Target, a leucyl/phenylalanyl-tRNA--protein transferase from Paracoccaceae (possibly one domain of it): APLARLYAQLHRAGHAHAVDVRYDGAFAGGIFGVTLGAAFFGESMMSARTNGSKMALLWISSHLARCGFTLFDTQFLTPHLQRMGGLEIPRADYRLMLADALSRRADLSSHPLPTAGQLWQEITQTS

Starting binder, a nanobody (VHH): QVQLVETGGGSVQAGDSLTLSCAASERIRGIVFIGWYRQVPGKEREPVAALNVIMGSTNYADSVEGRFTISRDNAKNTMYLRMSSLKPEDTAVYYCAAEAVTRDGEFYDYWGQGTQVTVSS

Modelled complex:
Amino acid sequence: APLARLYAQLHRAGHAHAVDVRYDGAFAGGIFGVTLGAAFFGESMMSARTNGSKMALLWISSHLARCGFTLFDTQFLTPHLQRMGGLEIPRADYRLMLADALSRRADLSSHPLPTAGQLWQEITQTS
Amino acid sequence: QVQLVETGGGSVQAGDSLTLSCAASERIRGIVFIGWYRQVPGKEREPVAALNVIMGSTNYADSVEGRFTISRDNAKNTMYLRMSSLKPEDTAVYYCAAEAVTRDGEFYDYWGQGTQVTVSS
Repeated sequence: APLARLYAQLHRAGHAHAVDVRYDGAFAGGIFGVTLGAAFFGESMMSARTNGSKMALLWISSHLARCGFTLFDTQFLTPHLQRMGGLEIPRADYRLMLADALSRRADLSSHPLPTAGQLWQEITQTS
Repeated sequence: QVQLVETGGGSVQAGDSLTLSCAASERIRGIVFIGWYRQVPGKEREPVAALNVIMGSTNYADSVEGRFTISRDNAKNTMYLRMSSLKPEDTAVYYCAAEAVTRDGEFYDYWGQGTQVTVSS
């Protein structure tokens, strides 16, 4: 089982949020961004071990969905990570999605961050 | 070893549409990202479209935005690239790719063999 070897933590300061992923206690990677309404705007990612930032991206993606977020904007992330899951939509659709997200309320503290086991279960259910 | 296989390539005229399909030889568990890339001889392979399986969000290269659509079916065994309003500069070998994660957080990439798309004036 993907137990205590992988662990994630959520850090908050007002509307700013970061998810840090750890492997056997050591920092593996993270993603930082800000919330507004039901939108999350990813601003930066970092990776201390191979695939650390990818794990952080998966974790925040799952958490956003669980907390009722409707828009994950990754325009400022690296092109590689944008290819892996960034949002790139026609301009008209983006504005509609943004307007909808800003009209809603969502909070990353409304649910605990999923455990590694919960994340794995979710991933294998969508595969 | 599991292989991805592209189909649907061919020769068409500018303005036409084509849909590329990509299927895996065996079920791949843990797919989290799906993508299409293309390569023109003498140039590096470049990304065209990507799908984040967890959020359902997509990303496109500027050169194809509004014309191409990445998708997959409900059974999750096949992914597609619908290409419309094709231009001669879209001529390339198109590759599908998938990225999967294991229970231990390890990522594996799967690539197809490529399919030729040729767009004539």

Residues are numbered sequentially along each chain, not by an antibody scheme. The site on the target spans a helix carrying Lys54, Leu58 and Ser61, a strand carrying Phe72, a loop running on from Arg83, and the chain's end from Trp120 to Ser127.

At the start, binder Val32 and Phe33 (CDR1) and Phe107 (CDR3) gather around target Leu58. Binder Ile54 and Met55 (CDR2) meet target Ser61, and binder Glu99 forms a salt bridge with target Lys54. Every structure and binding outcome here is computed, not measured. The parent is the best design so far.

## Design 1: R103F

The R103F variant is predicted to keep its affinity. In CDR3, binder Arg103 rests against target Trp120. Phenylalanine holds that contact and also reaches target Ala1 and Leu3, but the added nonpolar surface brings no clear benefit. The parent stays.

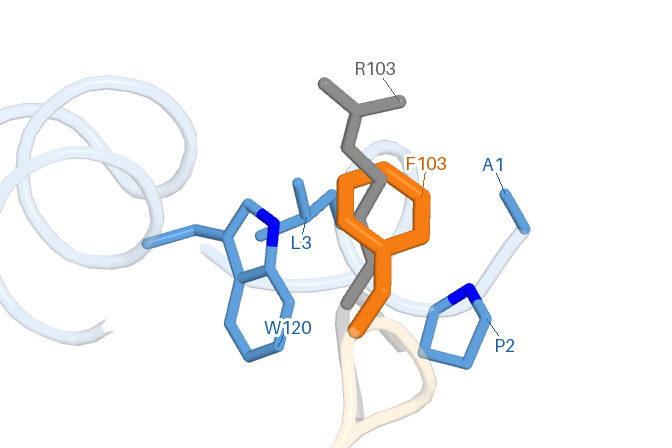
R103F near target Ala1, Leu3 and Trp120, with the old side chain gray, the new one orange and target residues blue. The close-ups each come from a single predicted structure, whose polar contacts are dashed; the description keeps to bonds found in a majority of the models.

## Design 2: R29K and L51I

Predicted affinity after R29K and L51I is about that of the parent. In CDR1, binder Arg29 grazes target Thr124, and lysine only brushes target Ser127. Binder position 51, in CDR2, has no lasting target contact with either side chain. Both substitutions conserve chemistry away from the main contacts, which probably explains the result. Neither is kept.

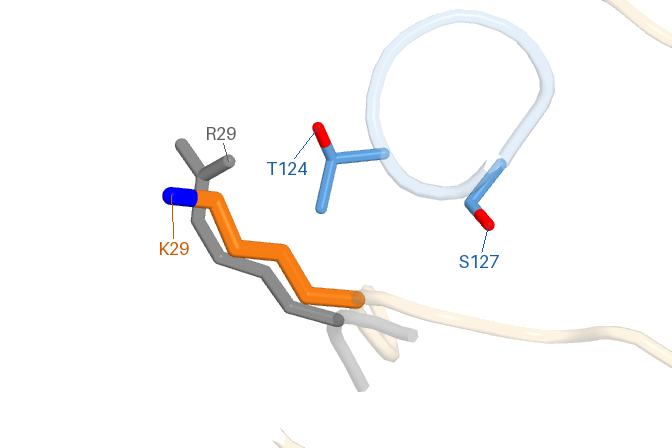
R29K beside target Thr124 and Ser127.

## Design 3: R29E

When R29E is applied, binding should strengthen. Binder Glu29 settles against target Thr124, which arginine only skimmed. Binder Ala50 and Val101 pick up target Leu87 and Leu58 respectively, while binder Met55 leaves target Ser61. Since lysine brought no gain, a shorter or negatively charged side chain may suit this spot, though no new salt bridge appears. This design becomes the parent.

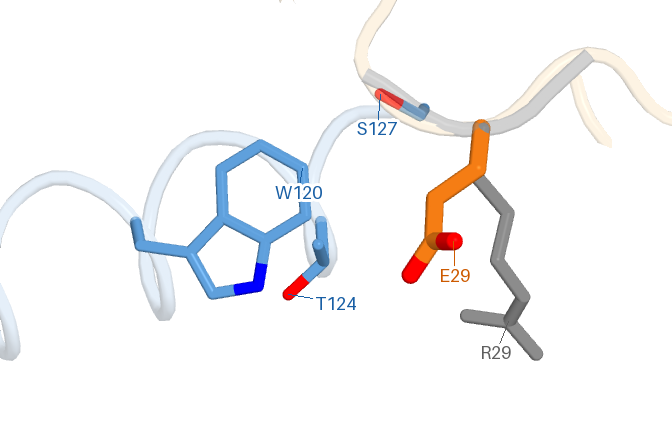
R29E with target Trp120, Thr124 and Ser127.

## Design 4: V32M

With V32M introduced, the modelled complex is much weaker. Binder Val32 bridges target Leu58 and Ile123, whereas methionine touches only Leu58. Binder Phe33 and Val101 also lose Leu58, and binder Glu29 loses target Thr124. The longer side chain seems to disturb a closely fitted hydrophobic cluster. Val32 stays.

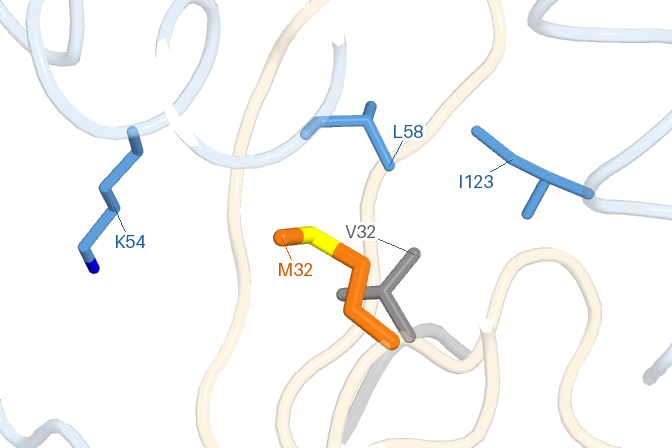
V32M among target Lys54, Leu58 and Ile123.

## Design 5: I54K and F107N

With I54K and F107N in place, the binder is predicted to fall far below the parent. Binder Ile54 normally lies against target Ser61, Ser62 and Ile123, and binder Phe107 covers target Asn51, Lys54, Met55 and Leu58. The variant cannot be placed reliably, so its contacts are unknown. Making two hydrophobic anchors polar is a plausible cause, but their shares cannot be separated. Both substitutions are dropped.

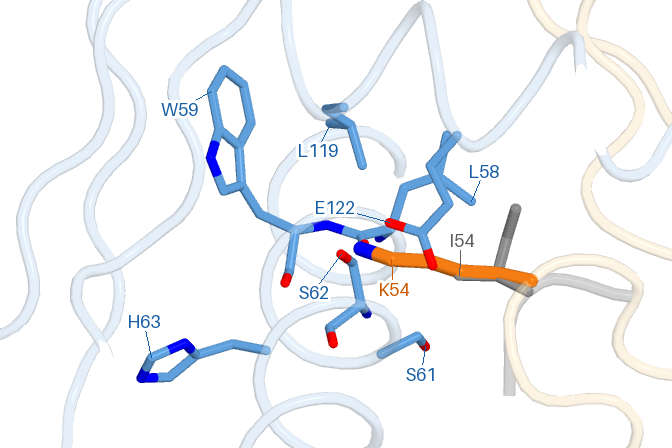
I54K laid onto the parent's pose, near target Leu58, Ser61, Ser62 and Glu122.

## Design 6: V32L and F33V

The variant carrying V32L and F33V is expected to lose much of its affinity. Binder Leu32 still touches target Leu58 and Ile123, but binder Val33 gives up target Leu57 and Leu58 for Met84. Two hydrogen bonds disappear, from binder Asn52 to target Ser61 and from binder Tyr37 to the backbone of target Gly85. Leucine may crowd the cluster, or valine may leave a gap. The parent stays.

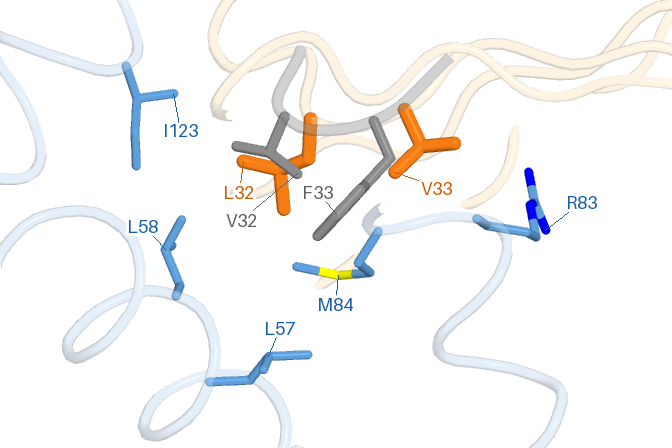
V32L and F33V with target Leu57, Leu58, Met84 and Ile123.

## Design 7: I28S

Computed affinity following I28S is maintained relative to the parent. In CDR1, binder Ile28 and its serine replacement both only skim target Ser127, so the hydrophobic side chain appears to add little. Binder Glu65 gains target Pro90, and binder Tyr37 loses its bond to target Gly85. The substitution is not carried forward.

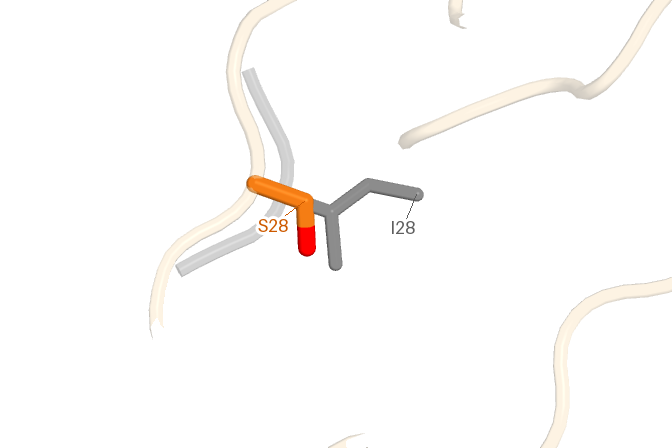
I28S, with no target residue close enough to be drawn.

## Design 8: E29R and V32T

When E29R and V32T are applied, binding should weaken. The restored binder Arg29 lies against target Thr124 as glutamate did, so that contact alone does not explain glutamate's earlier advantage. Binder Thr32 keeps target Leu58 but loses Ile123. Threonine resembles valine in shape, yet brings a hydroxyl into nonpolar surroundings. Both substitutions may contribute, and neither is kept.

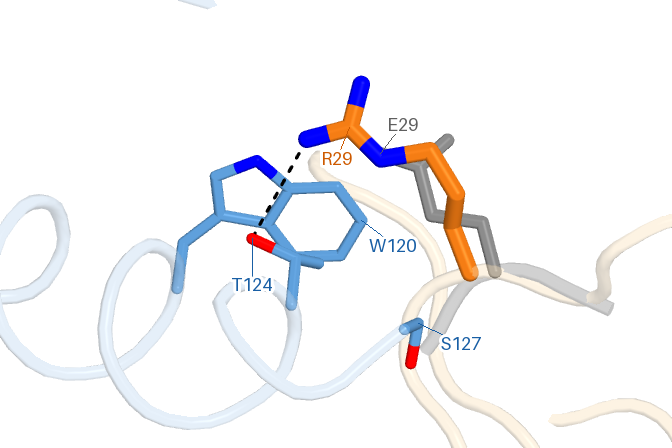
E29R near target Trp120, Thr124 and Ser127.

## Design 9: V32A and N59D

Introducing V32A and N59D gives a weaker predicted complex. Binder Ala32 reaches target Leu58 but not Ile123. In CDR2, binder Asn59 grazes target Leu87 and Ile89, and aspartate stays just as loosely placed along that loop. The binder shifts, and its Met55 trades target Leu64 for Ser61. The shortened side chain at 32 is a likely cause, though this pair cannot establish it. The parent stays.

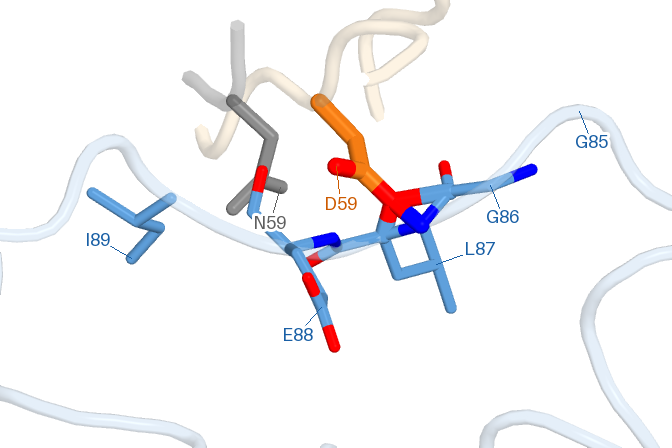
N59D along the target loop from Gly85 to Ile89.

## Design 10: G30L

With G30L in place, the binder is predicted to underperform the parent. In CDR1, binder Gly30 hydrogen-bonds to target Ser127 through its backbone. Leucine keeps that bond and adds contacts with target Ile123 and Thr124, but binder Glu29 loses Thr124. Farther away, binder Glu65 approaches the like-charged target Asp93. The loop may need glycine's small size or backbone freedom, and Gly30 stays.

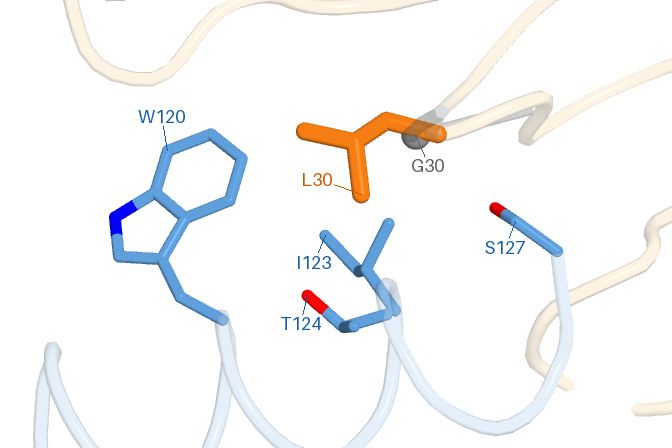
G30L with target Trp120, Ile123, Thr124 and Ser127.

## Design 11: V101E

The V101E variant is predicted to lose affinity sharply. In CDR3, binder Val101 sits against target Leu58 and Ile123, the same pair that binder Val32 bridges. With glutamate, no dependable binding arrangement emerges. Burying a carboxylate between these aliphatic side chains would be costly, which is the likely reason. Val101 stays.

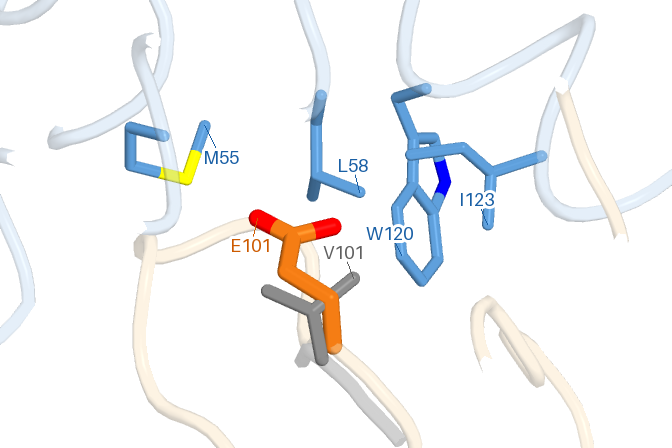
V101E near target Met55, Leu58, Trp120 and Ile123.

## Design 12: F33N

After F33N, predicted affinity is level with the parent's. Binder Asn33 abandons target Leu57 and Leu58 for Met84, while binder Met55 gains target Ser61 and Ala65. The aromatic ring thus appears dispensable. Valine made the same exchange of contacts in design 6, so suspicion there moves toward V32L, without proof. The parent keeps Phe33.

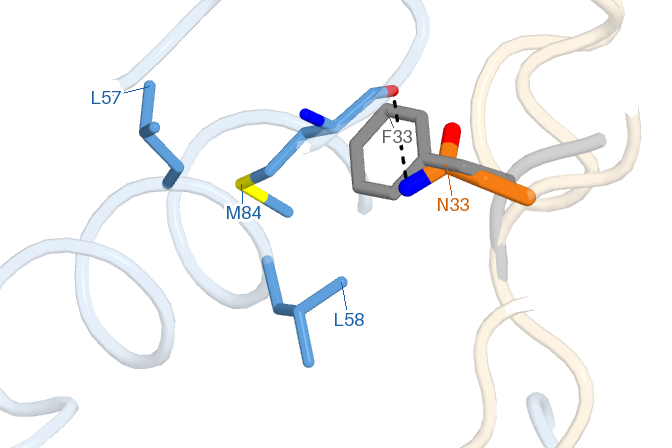
F33N with target Leu57, Leu58 and Met84.

## Design 13: V32A

When V32A is applied alone, binding should weaken. Binder Ala32 again holds target Leu58 and misses Ile123, apparently too short to span them. This substitution is enough to account for a loss like that in design 9. Every design replacing Val32 has fared worse, suggesting a need for both its size and its nonpolar character. The parent is unchanged.

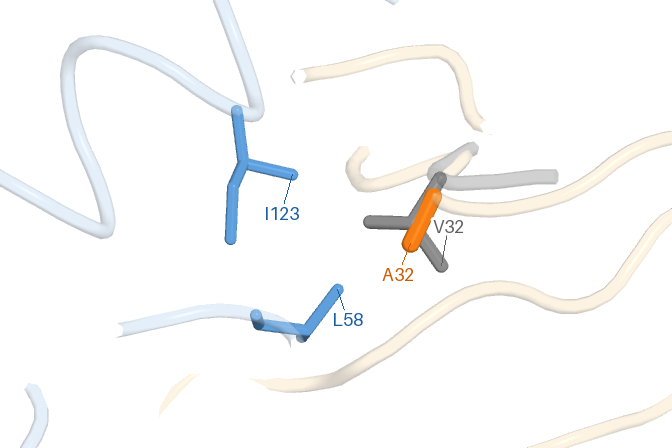
V32A beside target Leu58 and Ile123.

## Design 14: R103E

With R103E introduced, the computed complex is tighter. In this parent, binder Arg103 touches target Leu3 and Trp120, and glutamate retains only Trp120. Elsewhere, binder Tyr37 moves its hydrogen bond from the backbone of target Gly85 to that of Glu88, and binder Pro47 and Ala50 meet target Pro90. The local contacts do not explain the gain. Since phenylalanine made no clear difference, negative charge may be what helps. This design becomes the parent.

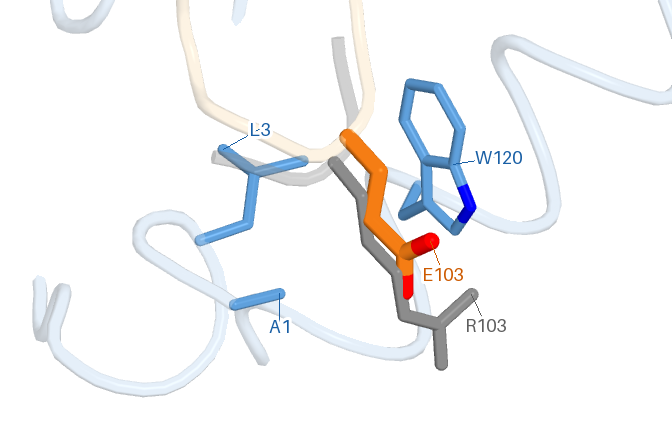
R103E near target Ala1, Leu3 and Trp120.

## Design 15: I31A and M55F

With I31A and M55F in place, the binder is predicted to outperform the parent. In CDR1, binder Ile31 has a backbone hydrogen bond to target Ser127, which alanine only grazes. Binder Met55 lies against target Ser61, Leu64 and the stretch from Phe69 to Phe72, and phenylalanine keeps all of these and adds Ala65.

The binder shifts, its Arg27 gaining a hydrogen bond to the backbone of target Thr124 and its Tyr37 losing the one to target Glu88. A rigid ring may fill the largely hydrophobic patch better than methionine, but neither substitution is tested alone. Both are kept.

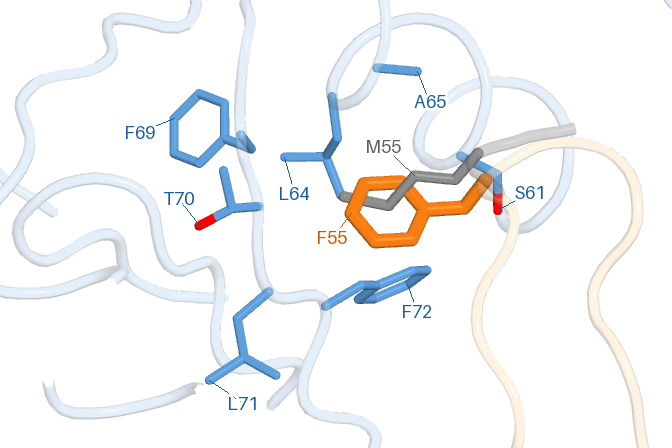
M55F with target Ser61, Leu64, Ala65, Phe69 and Phe72.

## What the predictions favor

The best design carries R29E, I31A, M55F and R103E. It is predicted to bind far better than the starting nanobody, with a confidently modelled interface.

Final sequence: QVQLVETGGGSVQAGDSLTLSCAASERIEGAVFIGWYRQVPGKEREPVAALNVIFGSTNYADSVEGRFTISRDNAKNTMYLRMSSLKPEDTAVYYCAAEAVTEDGEFYDYWGQGTQVTVSS

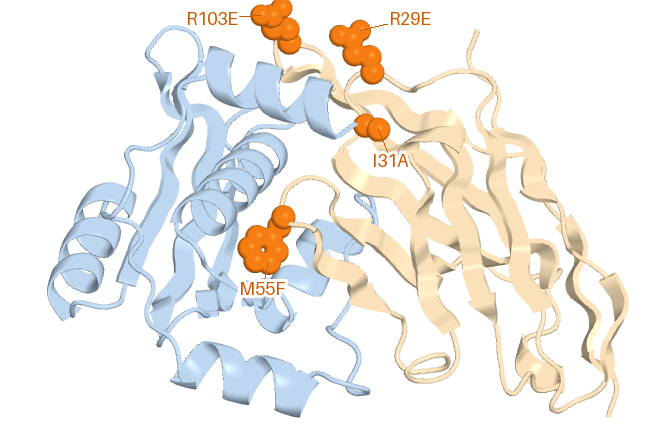
The final complex, with the target pale blue, the binder pale orange and side chains that differ from the start as orange spheres.

The predictions favor a closely fitted hydrophobic core over target Leu58 and Ile123, with valine at binder positions 32 and 101. Binder Ile54 and Phe107 flank it and are best left hydrophobic, although they are only changed together. Binder Phe55 suits the patch around target Leu64 and Phe72, at least alongside Ala31.

At the edge, near target Trp120 and Thr124, glutamate is preferred to arginine at binder positions 29 and 103. The final model also holds the salt bridge from binder Glu99 to target Lys54, and hydrogen bonds from binder Arg27, Gly30 and Arg72 to the target's last few residues. Binder positions 28 and 33 tolerate the small polar residues tried.

The changes to avoid are resizing binder Val32, putting charge or polarity into the core, and adding bulk at binder Gly30. Extra contacts alone do not reliably improve predicted binding to this target.